# Reading an antibody interface on an HxlR-type protein

The surface covered by this antibody is a patchwork of helices and loops, where charged and polar side chains lie beside exposed aromatic rings. It belongs to an HTH hxlR-type domain-containing protein from Eubacteriales, and the sequence shown may be just one domain. All structures and outcomes here come from a model: they are plausible predictions that no experiment has checked.

Target: MKPQTTMTEGFKLIHDIFRLRWIPEIISTIGEGYHGYNEILSQIDFLSNTELNRKLKVLLERNVIDKKESEGYYLNEFGEDLHHIFKHFSDMSDKYLT

Starting antibody Fv: VH: DVKLQESGGGLVQPGGSLKLSCAASGFTFLLYSMSWVRQTPEKRLEWVAYIRAGDDDTYYPDTVKGRFTISRDNAKNTLYLQMNSLKEDTAMYYCARGKGPFPNGRAFAVWGAGTTVTVSS VL: DIQMTQSPSSLSASLGGKVTITCKASQDINNILAWYQHKPGKGPRLLIHYADRLEPGIPSRFSGSGSGRDYSFSISNLEPEDIATYYCLQRFSGATFGGGTKLEIK

Folding the sequences together gives this model.
């Protein structure tokens, strides 16, 4: 039987990914259909190659994205769920904070 | 209904200072990176300042670095450009917004109609 | 800094015709290039980003192409509302606009 993660534990695990600089932007960019390295770089202002390489490594290690040979980077199931969380924040901001 | 409206332009002497404002409406201002871009009398377009959504990191070209300061007030949905030590800075100044909140993109996607700054002795 | 050389500086064409504008960068910019339309009294309008991707709501008669240092922008089926000045913008490093191309329709 698999133990359930408490809400506080789940929040901390997700927050540790989201708080890294550039990570929300990179996840969202891939989720919007930008898969090539230069495509991703082109969509995030002032992101350096060094930072993008480091953050893609983190996302691969955290099992958020997969690299498909010759096609680029794609969100896996976990990455898609993270992307949906971001879209929901934008929707809530439009609904409640404007 | 996305709208950007610049104000605060005018005539200023060399060495003087001026502060521009840009009122934003129709979108969640705090989620968007914002920029100032100017058009010179020679009709050249030049980027002059950028402020990132979230952490408010700022970026400037060398031509204005140290003289111009971009800032924002998210509670008032307003972008600012403080310009000091004015010299060859006569131009129409536009504020501009990125493409979207995630990703913001590198293009200047939405623009105001501009406000004119004239530096004249 | 990256220099952008835009050609021609002006051109004149007939309604229904096609025009092509070019931008050459001083170095590779990896397709991080946009095209803008600018009419007097208004702010510029983004037409194309990432060299060839049309913005939502932009007619398909506008197109972009190119790679590396060499980029092109075309308008086919010219209409009267296309009278404007057109600019390229590189965003690979900082931001540099091309010098602009004034389009007139005779």
């Amino acid at each position: 039987m698999k133990p359930q993660t408490t809400m506080t534990e789940g929040f901390k695990l997700i927050h540790d990914i989201f708080r890294l600089r550039w990570i929300p932007e990179i996840i969202s960019t891939i989720g919007e259909g930008y898969h090539g390295y230069n495509e991703i770089l082109s969509q995030i202002d002032f992101l350096s190659n060094t930072e993008l390489n480091r953050k893609l490594k983190v996302l691969l290690e955290r099992n958020v994205i997969d690299k498909k040979e010759s096609e680029g980077y794609y969100l896996n199931e976990f990455g898609e769920d993270l992307h949906h969380i971001f879209k929901h924040f934008s929707d809530m901001s439009d609904k409640y904070l404007t | 209904d996305v709208k950007l409206q610049e104000s605060g332009g005018g005539l200023v002497q060399p060495g003087g200072s001026l502060k521009l404002s840009c009122a934003a409406s129709g979108f969640t201002f705090l989620l968007y990176s914002m920029s100032w871009v100017r058009q010179t009398p020679e009709k050249r377009l030049e980027w002059v300042a950028y402020i990132r959504a979230g952490d408010d990191d700022t970026y400037y070209p060398d031509t204005v670095k140290g003289r111009f300061t971009i800032s924002r007030d998210n509670a008032k949905n307003t972008l600012y450009l403080q310009m000091n030590s004015l010299k060859e800075d006569t131009a129409m100044y536009y504020c501009a917004r990125g493409k979207g909140p995630f990703p913001n993109g590198r293009a200047f996607a939405v623009w105001g109609a501009g406000t004119t700054v004239t530096v004249s002795s | 800094d990256i220099q952008m050389t835009q050609s021609p500086s002006s051109l004149s064409a007939s309604l229904g015709g096609k025009v092509t504008i070019t931008c050459k960068a001083s170095q590779d910019i990896n397709n991080i290039l946009a095209w803008y339309q600018h009419k007097p009294g208004k702010g510029p309008r983004l037409l194309i980003h990432y060299a060839d991707r049309l913005e939502p709501g932009i007619p398909s008669r506008f197109s972009g192409s190119g790679s590396g240092r060499d980029y092109s922008f075309s308008i086919s089926n010219l209409e009267p509302e296309d009278i404007a000045t057109y600019y390229c913008l590189q965003r690979f490093s900082g931001a540099t606009f091309g010098g602009g191309t004034k389009l007139e329709i005779k």

Binder residues are marked HC (heavy chain) or LC (light chain), and unmarked residues belong to the target. Numbering is sequential along each chain and follows no antibody scheme.

At the outset, CDR-H2 faces R21, W22, E25 and F46, CDR-H3 lies along L41 to L47, and the light chain reaches N38, E39, S42 and D45. Each variant is built on the running best and compared with it, beginning with the starting design.

## 1. HC positions 55 and 59

Problem: What happens when CDR-H2 receives HC D55->F and HC Y59->I?

Solution: The variant scores below the starting design, which remains the running best. Originally, HC D55 forms a salt bridge with R21, while HC Y59 hydrogen-bonds to R21 and rests against F46. The model cannot place the variant reliably, so its contacts are unknown. Neither new side chain can accept a hydrogen bond, which may leave the arginine short of partners.

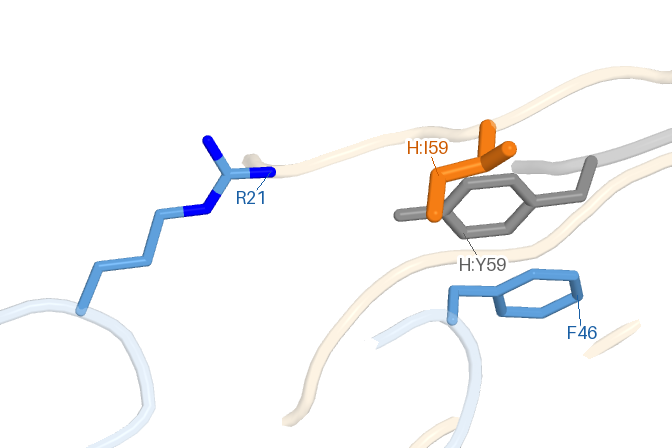
HC Y59->I near R21 and F46, with the old side chain in gray, the new one in orange and target residues in blue. Here and below, any dashes link polar atoms that lie close in one sampled model; the text goes by what most predictions agree on, which may be fewer bonds.

## 2. HC positions 28 and 103, LC position 32

Problem: How does the design respond to HC T28->K, HC P103->T and LC I32->Q?

Solution: The calculation finds little difference, and the running best stays. HC K28 trades the threonine's hydrogen bond to D94 for one to S90 and a salt bridge with D91. HC T103 keeps the proline's contacts with T29 and Q43 and adds a hydrogen bond to T29. LC Q32 sits against S42, as the isoleucine does. The new polar bonds bring no net gain, perhaps because water serves these groups about as well.

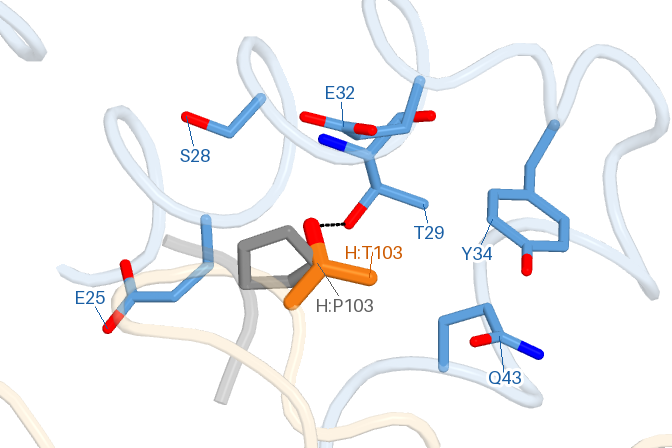
HC P103->T with target residues E25, S28, T29, E32, Y34 and Q43.

## 3. HC positions 28, 55 and 57

Problem: What is the effect of HC T28->H, HC D55->Y and HC D57->Y?

Solution: This combination is strongly disfavored by the calculation and is dropped. In the running best, both aspartates form salt bridges with R21, and HC T28 hydrogen-bonds to D94. No dependable complex emerges for the variant. Tyrosines are bulky and uncharged, so lost charge pairing with R21 is a reasonable suspect, although the histidine may contribute.

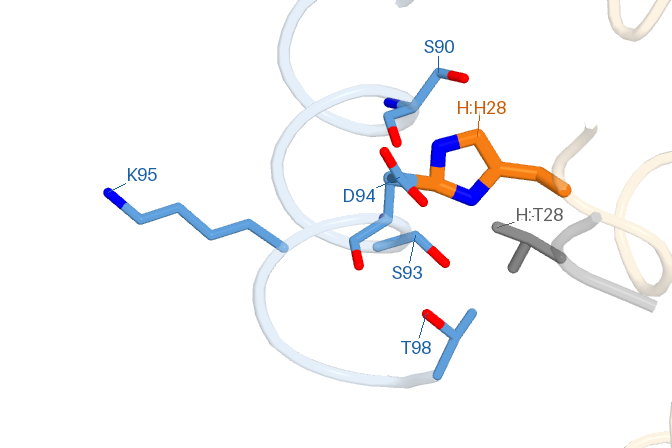
HC T28->H with target residues S90, S93, D94, K95 and T98.

## 4. HC positions 28, 59 and 105

Problem: How do HC T28->H, HC Y59->I and HC G105->Y fare together?

Solution: They score far below the running best, and none is kept. Besides the positions facing D94 and R21, this variant alters HC G105, whose backbone hydrogen-bonds to the backbone of Q43. Glycine allows close approaches and unusual backbone angles that a tyrosine could obstruct. The variant's placement is too uncertain to confirm this, and the other replacements may share the blame.

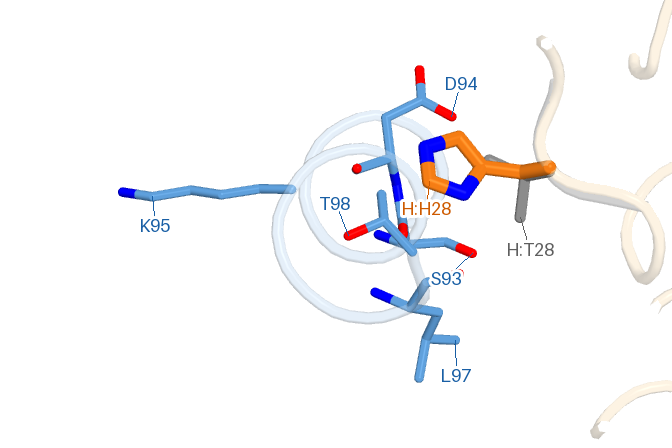
HC T28->H with target residues S93, D94, K95, L97 and T98.

## 5. HC positions 50 and 103, LC position 32

Problem: What follows from HC Y50->K, HC P103->S and LC I32->F?

Solution: The set is computed to be unfavorable, leaving the running best unchanged. Beforehand, HC Y50 lies against D45 and F46, HC P103 against T29 and Q43, and LC I32 against S42. Afterward, the model settles on no clear arrangement. A lysine might seem a match for D45, but its charge could sit poorly beside the F46 ring. The cause cannot be narrowed to one replacement.

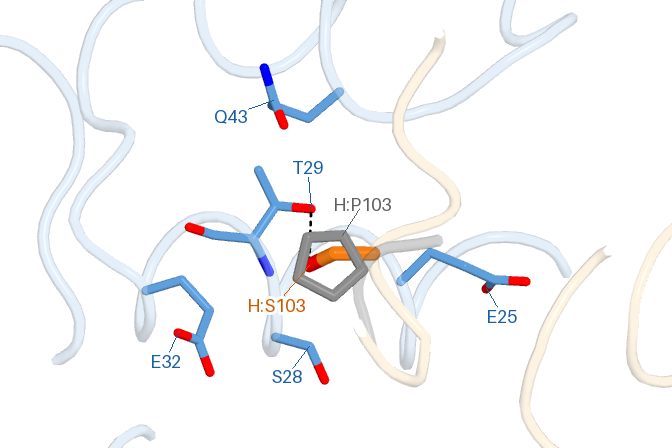
HC P103->S with target residues E25, S28, T29, E32 and Q43.

## 6. HC position 106 and LC position 91

Problem: What does exchanging arginine for lysine do, in HC R106->K and LC R91->K?

Solution: The calculation disfavors the pair, so both arginines stay. HC R106 hydrogen-bonds to the backbone of L41, I44 and L47, and LC R91 forms a salt bridge with D45. The lysine variant yields no trustworthy pose. Since charge is preserved, shape probably matters: arginine's flat guanidinium group spreads hydrogen bond donors across a span that lysine's compact amine cannot cover.

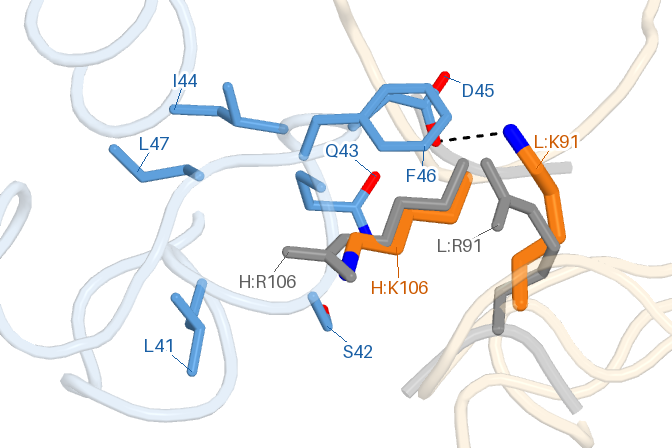
HC R106->K and LC R91->K with the target stretch from L41 to L47.

## 7. HC positions 50 and 59

Problem: Where do HC Y50->V and HC Y59->F leave the design?

Solution: This variant scores above the starting design and becomes the running best. Both new residues still contact F46, but HC V50 no longer touches D45, and HC F59 lacks the hydroxyl that bonded to R21. Nearby, HC R52 gains a hydrogen bond to the D45 backbone. The salt bridges from HC R52 to E25 and from HC D57 to R21 disappear.

The smaller valine may let the D45 and F46 loop settle differently while keeping a nonpolar neighbor for the ring. Neither replacement is tested alone, so the credit is shared.

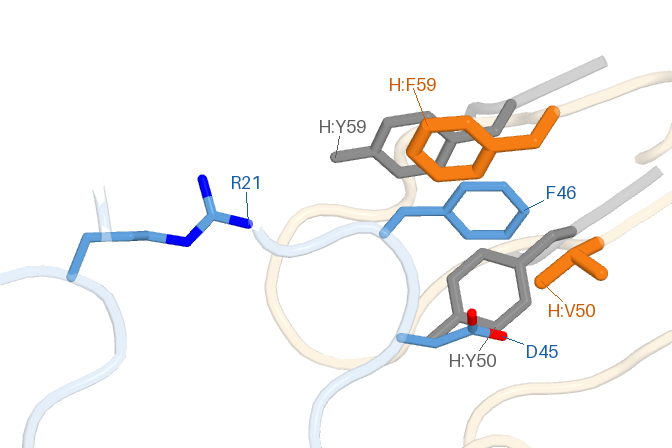
HC Y50->V and HC Y59->F with target residues R21, D45 and F46.

## 8. HC positions 102 and 105

Problem: What comes of two leucines in CDR-H3, HC F102->L and HC G105->L?

Solution: The result is computed to be highly unfavorable, and the running best stands. There, HC F102 lies against P24 and E25, and HC G105 makes its backbone bond with Q43. The leucine variant cannot be positioned with any certainty. Both variants that give HC position 105 a side chain fare very poorly, suggesting little room there, though each carries other changes.

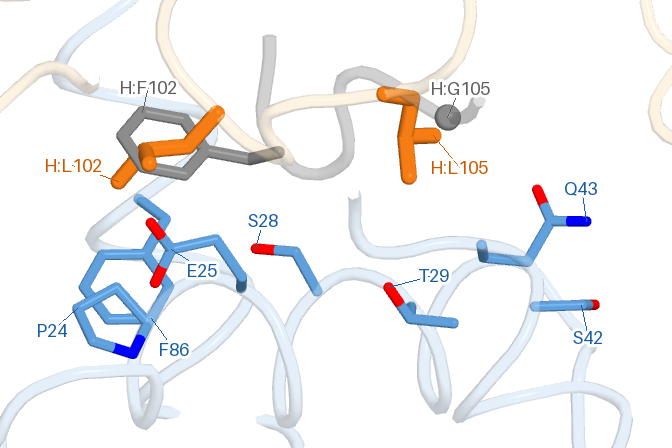
HC F102->L and HC G105->L with target residues P24, E25, S28, T29, S42, Q43 and F86.

## 9. LC positions 32 and 50

Problem: How does the light chain respond to LC I32->L and LC Y50->L?

Solution: The variant falls below the running best in score and is set aside. LC L32 retains the contact with S42. LC L50, however, touches Y34 in place of the tyrosine's partners, E39 and S42, and LC H49 loses a hydrogen bond to Y34. A branched leucine may cover this helix face less well than a broad ring does.

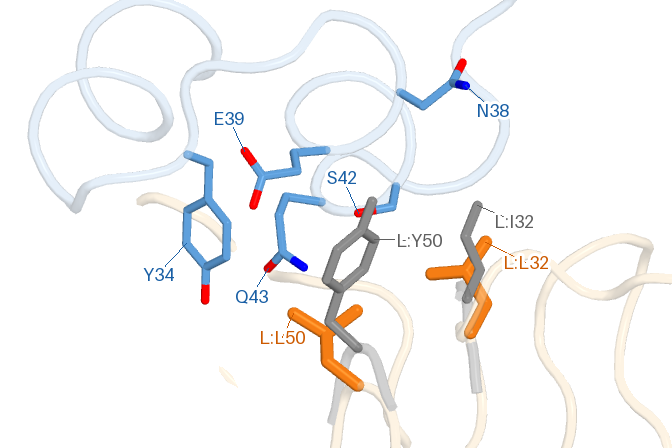
LC Y50->L and LC I32->L with target residues Y34, N38, E39, S42 and Q43.

## 10. HC position 30, LC positions 30 and 53

Problem: What do HC L30->S, LC N30->Q and LC R53->T do in combination?

Solution: The calculation favors them, and all three enter the running best. LC N30 only grazes N38, whereas LC Q30 lies against it and hydrogen-bonds to both N38 and N49. Glutamine's extra methylene plausibly brings its amide within reach. LC T53 gives up the arginine's contact with Y34 and salt bridge with E39, and HC position 30 has no consistent target contact before or after.

Elsewhere, the salt bridges from HC R52 to E25 and HC D57 to R21 return, HC F102 gains contact with S90, and HC T28 loses its bond to D94. The glutamine offers an appealing explanation, but its share is not isolated.

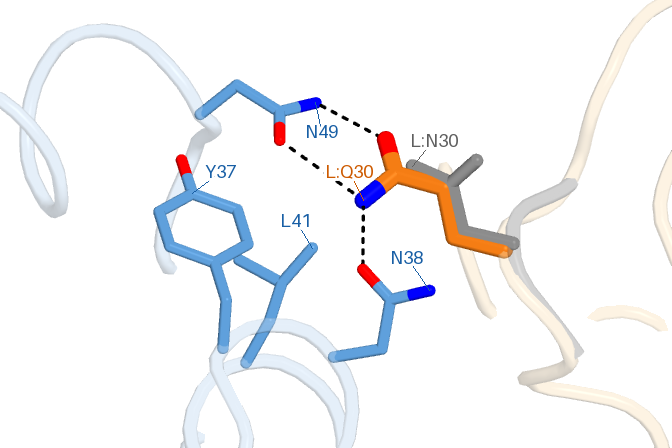
LC N30->Q with target residues Y37, N38, L41 and N49, the old binder being laid onto the new pose.

## 11. HC position 59 and LC position 92

Problem: What results from HC F59->Y together with LC F92->Q?

Solution: The pair is computed to be favorable and is carried into the running best. HC Y59, the original residue, recovers its hydrogen bond to R21 while staying against F46. LC Q92 gives up the phenylalanine's contact with L41 and only brushes N49.

Tyrosine seems suited to serving both an arginine and an aromatic neighbor. If so, variant 7 may owe its gain mainly to the valine, but the accompanying light chain replacement leaves that open.

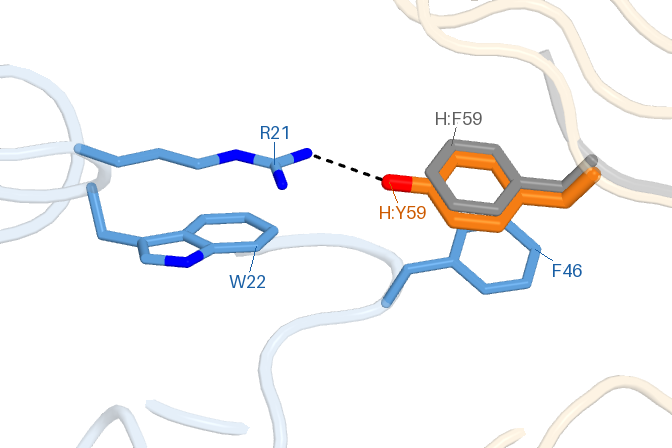
HC F59->Y with target residues R21, W22 and F46.

## 12. HC positions 28, 102 and 106

Problem: How does the design take HC T28->A, HC F102->G and HC R106->L?

Solution: It scores far below the running best, which is retained. Before the change, HC T28 hardly reaches D94, HC F102 contacts S90, and HC R106 bonds to the backbone of L41, I44 and L47. The model finds no convincing pose afterward. Leucine's side chain cannot donate hydrogen bonds, a likely cost, and glycine both removes a ring and may loosen CDR-H3.

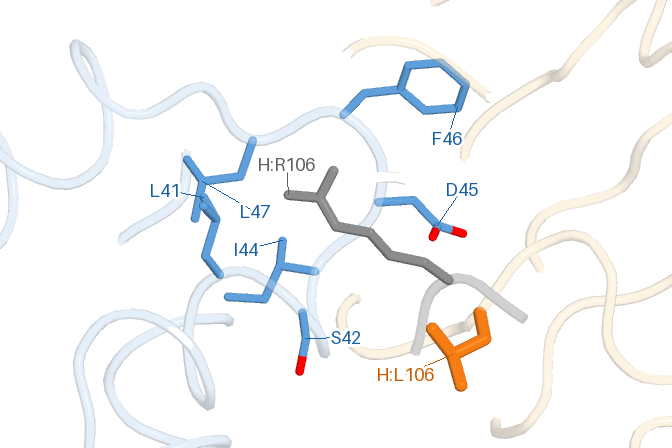
HC R106->L with target residues L41, S42, I44, D45, F46 and L47.

## 13. HC position 103 and LC position 92

Problem: What is the outcome of HC P103->S with LC Q92->W?

Solution: The calculation strongly disfavors this variant, and it is not adopted. HC S103 hydrogen-bonds to T29 but lacks the proline's contacts with E32, Y34 and Q43. LC W92 reaches L41, while LC Q30 loses its bond to N49 and HC R52 its bond to the D45 backbone.

The tryptophan may disturb the neighboring glutamine, or the serine may offer too little surface. Threonine is tolerated at HC position 103 in variant 2, so proline itself may not be essential.

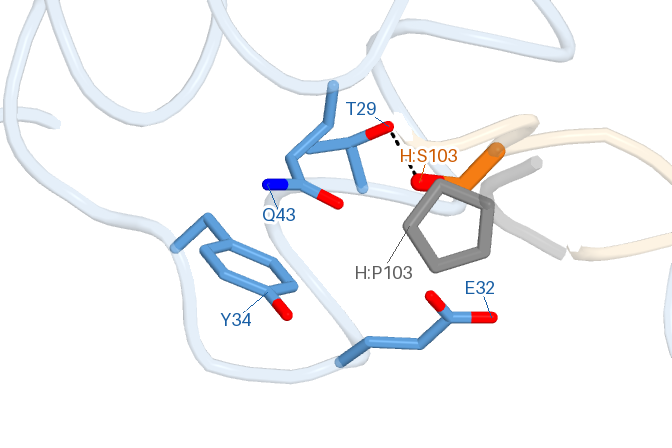
HC P103->S with target residues T29, E32, Y34 and Q43.

## 14. HC positions 59, 103 and 106

Problem: What happens with HC Y59->V, HC P103->H and HC R106->W?

Solution: These replacements are computed to be very unfavorable and are discarded. The original residues engage R21 and F46, the patch around Y34, and the backbone around I44, respectively. With all three changed, the predicted complex is unreliable. Valine offers neither ring nor hydroxyl, and tryptophan is unlikely to reproduce the arginine's hydrogen bonding.

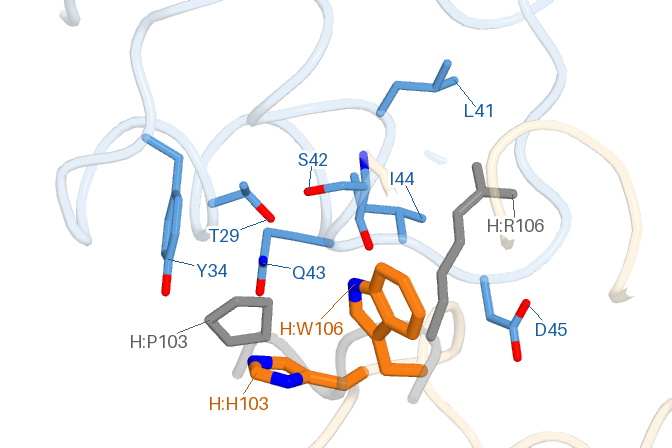
HC R106->W and HC P103->H with target residues T29, Y34, L41, S42, Q43, I44 and D45, the variant being laid onto the earlier design's pose.

## 15. LC positions 32 and 50

Problem: How do LC I32->R and LC Y50->F compare with the running best?

Solution: They score far below it, and neither is kept. LC R32 preserves the contacts with L41 and S42 and adds hydrogen bonds to N38 and S42. LC F50 still touches S42, but loses the tyrosine's contacts with N38 and E39, including a hydrogen bond to the E39 backbone. LC Q30 also loses its bonds to N38 and N49. The arginine may compete with that glutamine for N38, and the missing hydroxyl may add to the cost.

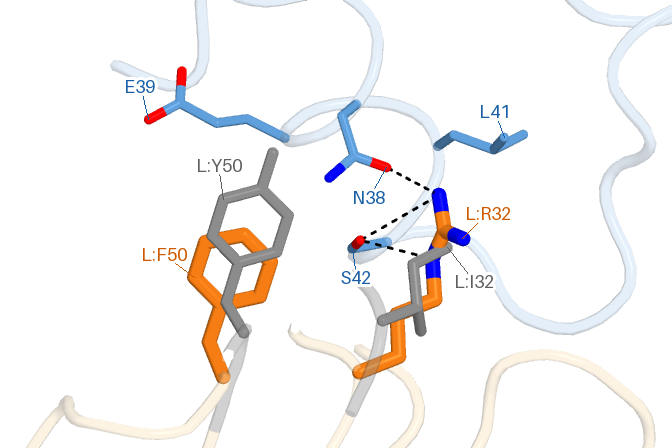
LC I32->R and LC Y50->F with target residues N38, E39, L41 and S42.

## The overall best

The best design is variant 11, which scores far above the start and has a confidently predicted interface. It carries HC L30->S, HC Y50->V, LC N30->Q, LC R53->T and LC F92->Q, with HC Y59 restored.

Final design: VH: DVKLQESGGGLVQPGGSLKLSCAASGFTFSLYSMSWVRQTPEKRLEWVAVIRAGDDDTYYPDTVKGRFTISRDNAKNTLYLQMNSLKEDTAMYYCARGKGPFPNGRAFAVWGAGTTVTVSS VL: DIQMTQSPSSLSASLGGKVTITCKASQDIQNILAWYQHKPGKGPRLLIHYADTLEPGIPSRFSGSGSGRDYSFSISNLEPEDIATYYCLQRQSGATFGGGTKLEIK

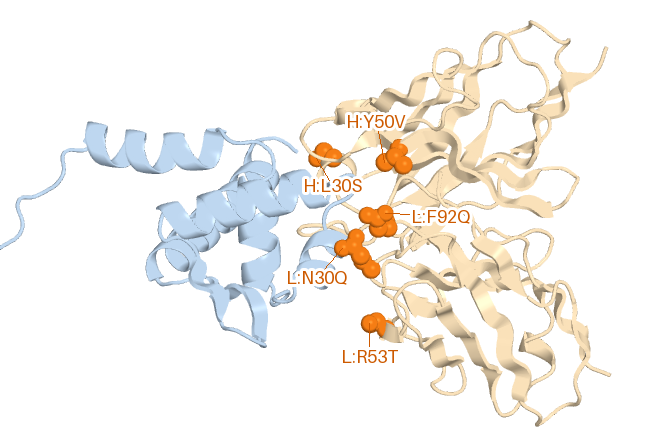
The whole final complex, with the target in pale blue, the binder in pale orange and side chains that differ from the start as orange spheres.

## What this target wants

Because the replacements come in groups, preferences at single positions are inferences. Along L41 to L47, the predictions favor arginine at HC 106 to bond with the target backbone, glycine at HC 105 beside Q43, and arginine at LC 91 to pair with D45. Proline at HC 103 and phenylalanine at HC 102 complete the CDR-H3 contact surface.

Around F46, they favor a nonpolar setting made from HC W47, a small valine at HC 50 and an aromatic ring at HC 59. Tyrosine there also bonds to R21, alongside the acidic HC D57, while HC R52 pairs with E25. On the light chain, they favor glutamine at LC 30 for N38 and N49, isoleucine at LC 32 against L41 and S42, and tyrosine at LC 50 across the helix.

The predictions argue against replacing HC R106, adding a bulky side chain at HC 105, swapping the aspartates near R21 for aromatic residues, or removing the ring at HC 59. They also disfavor variants that gain a local hydrogen bond while breaking the existing ones around N38 and N49.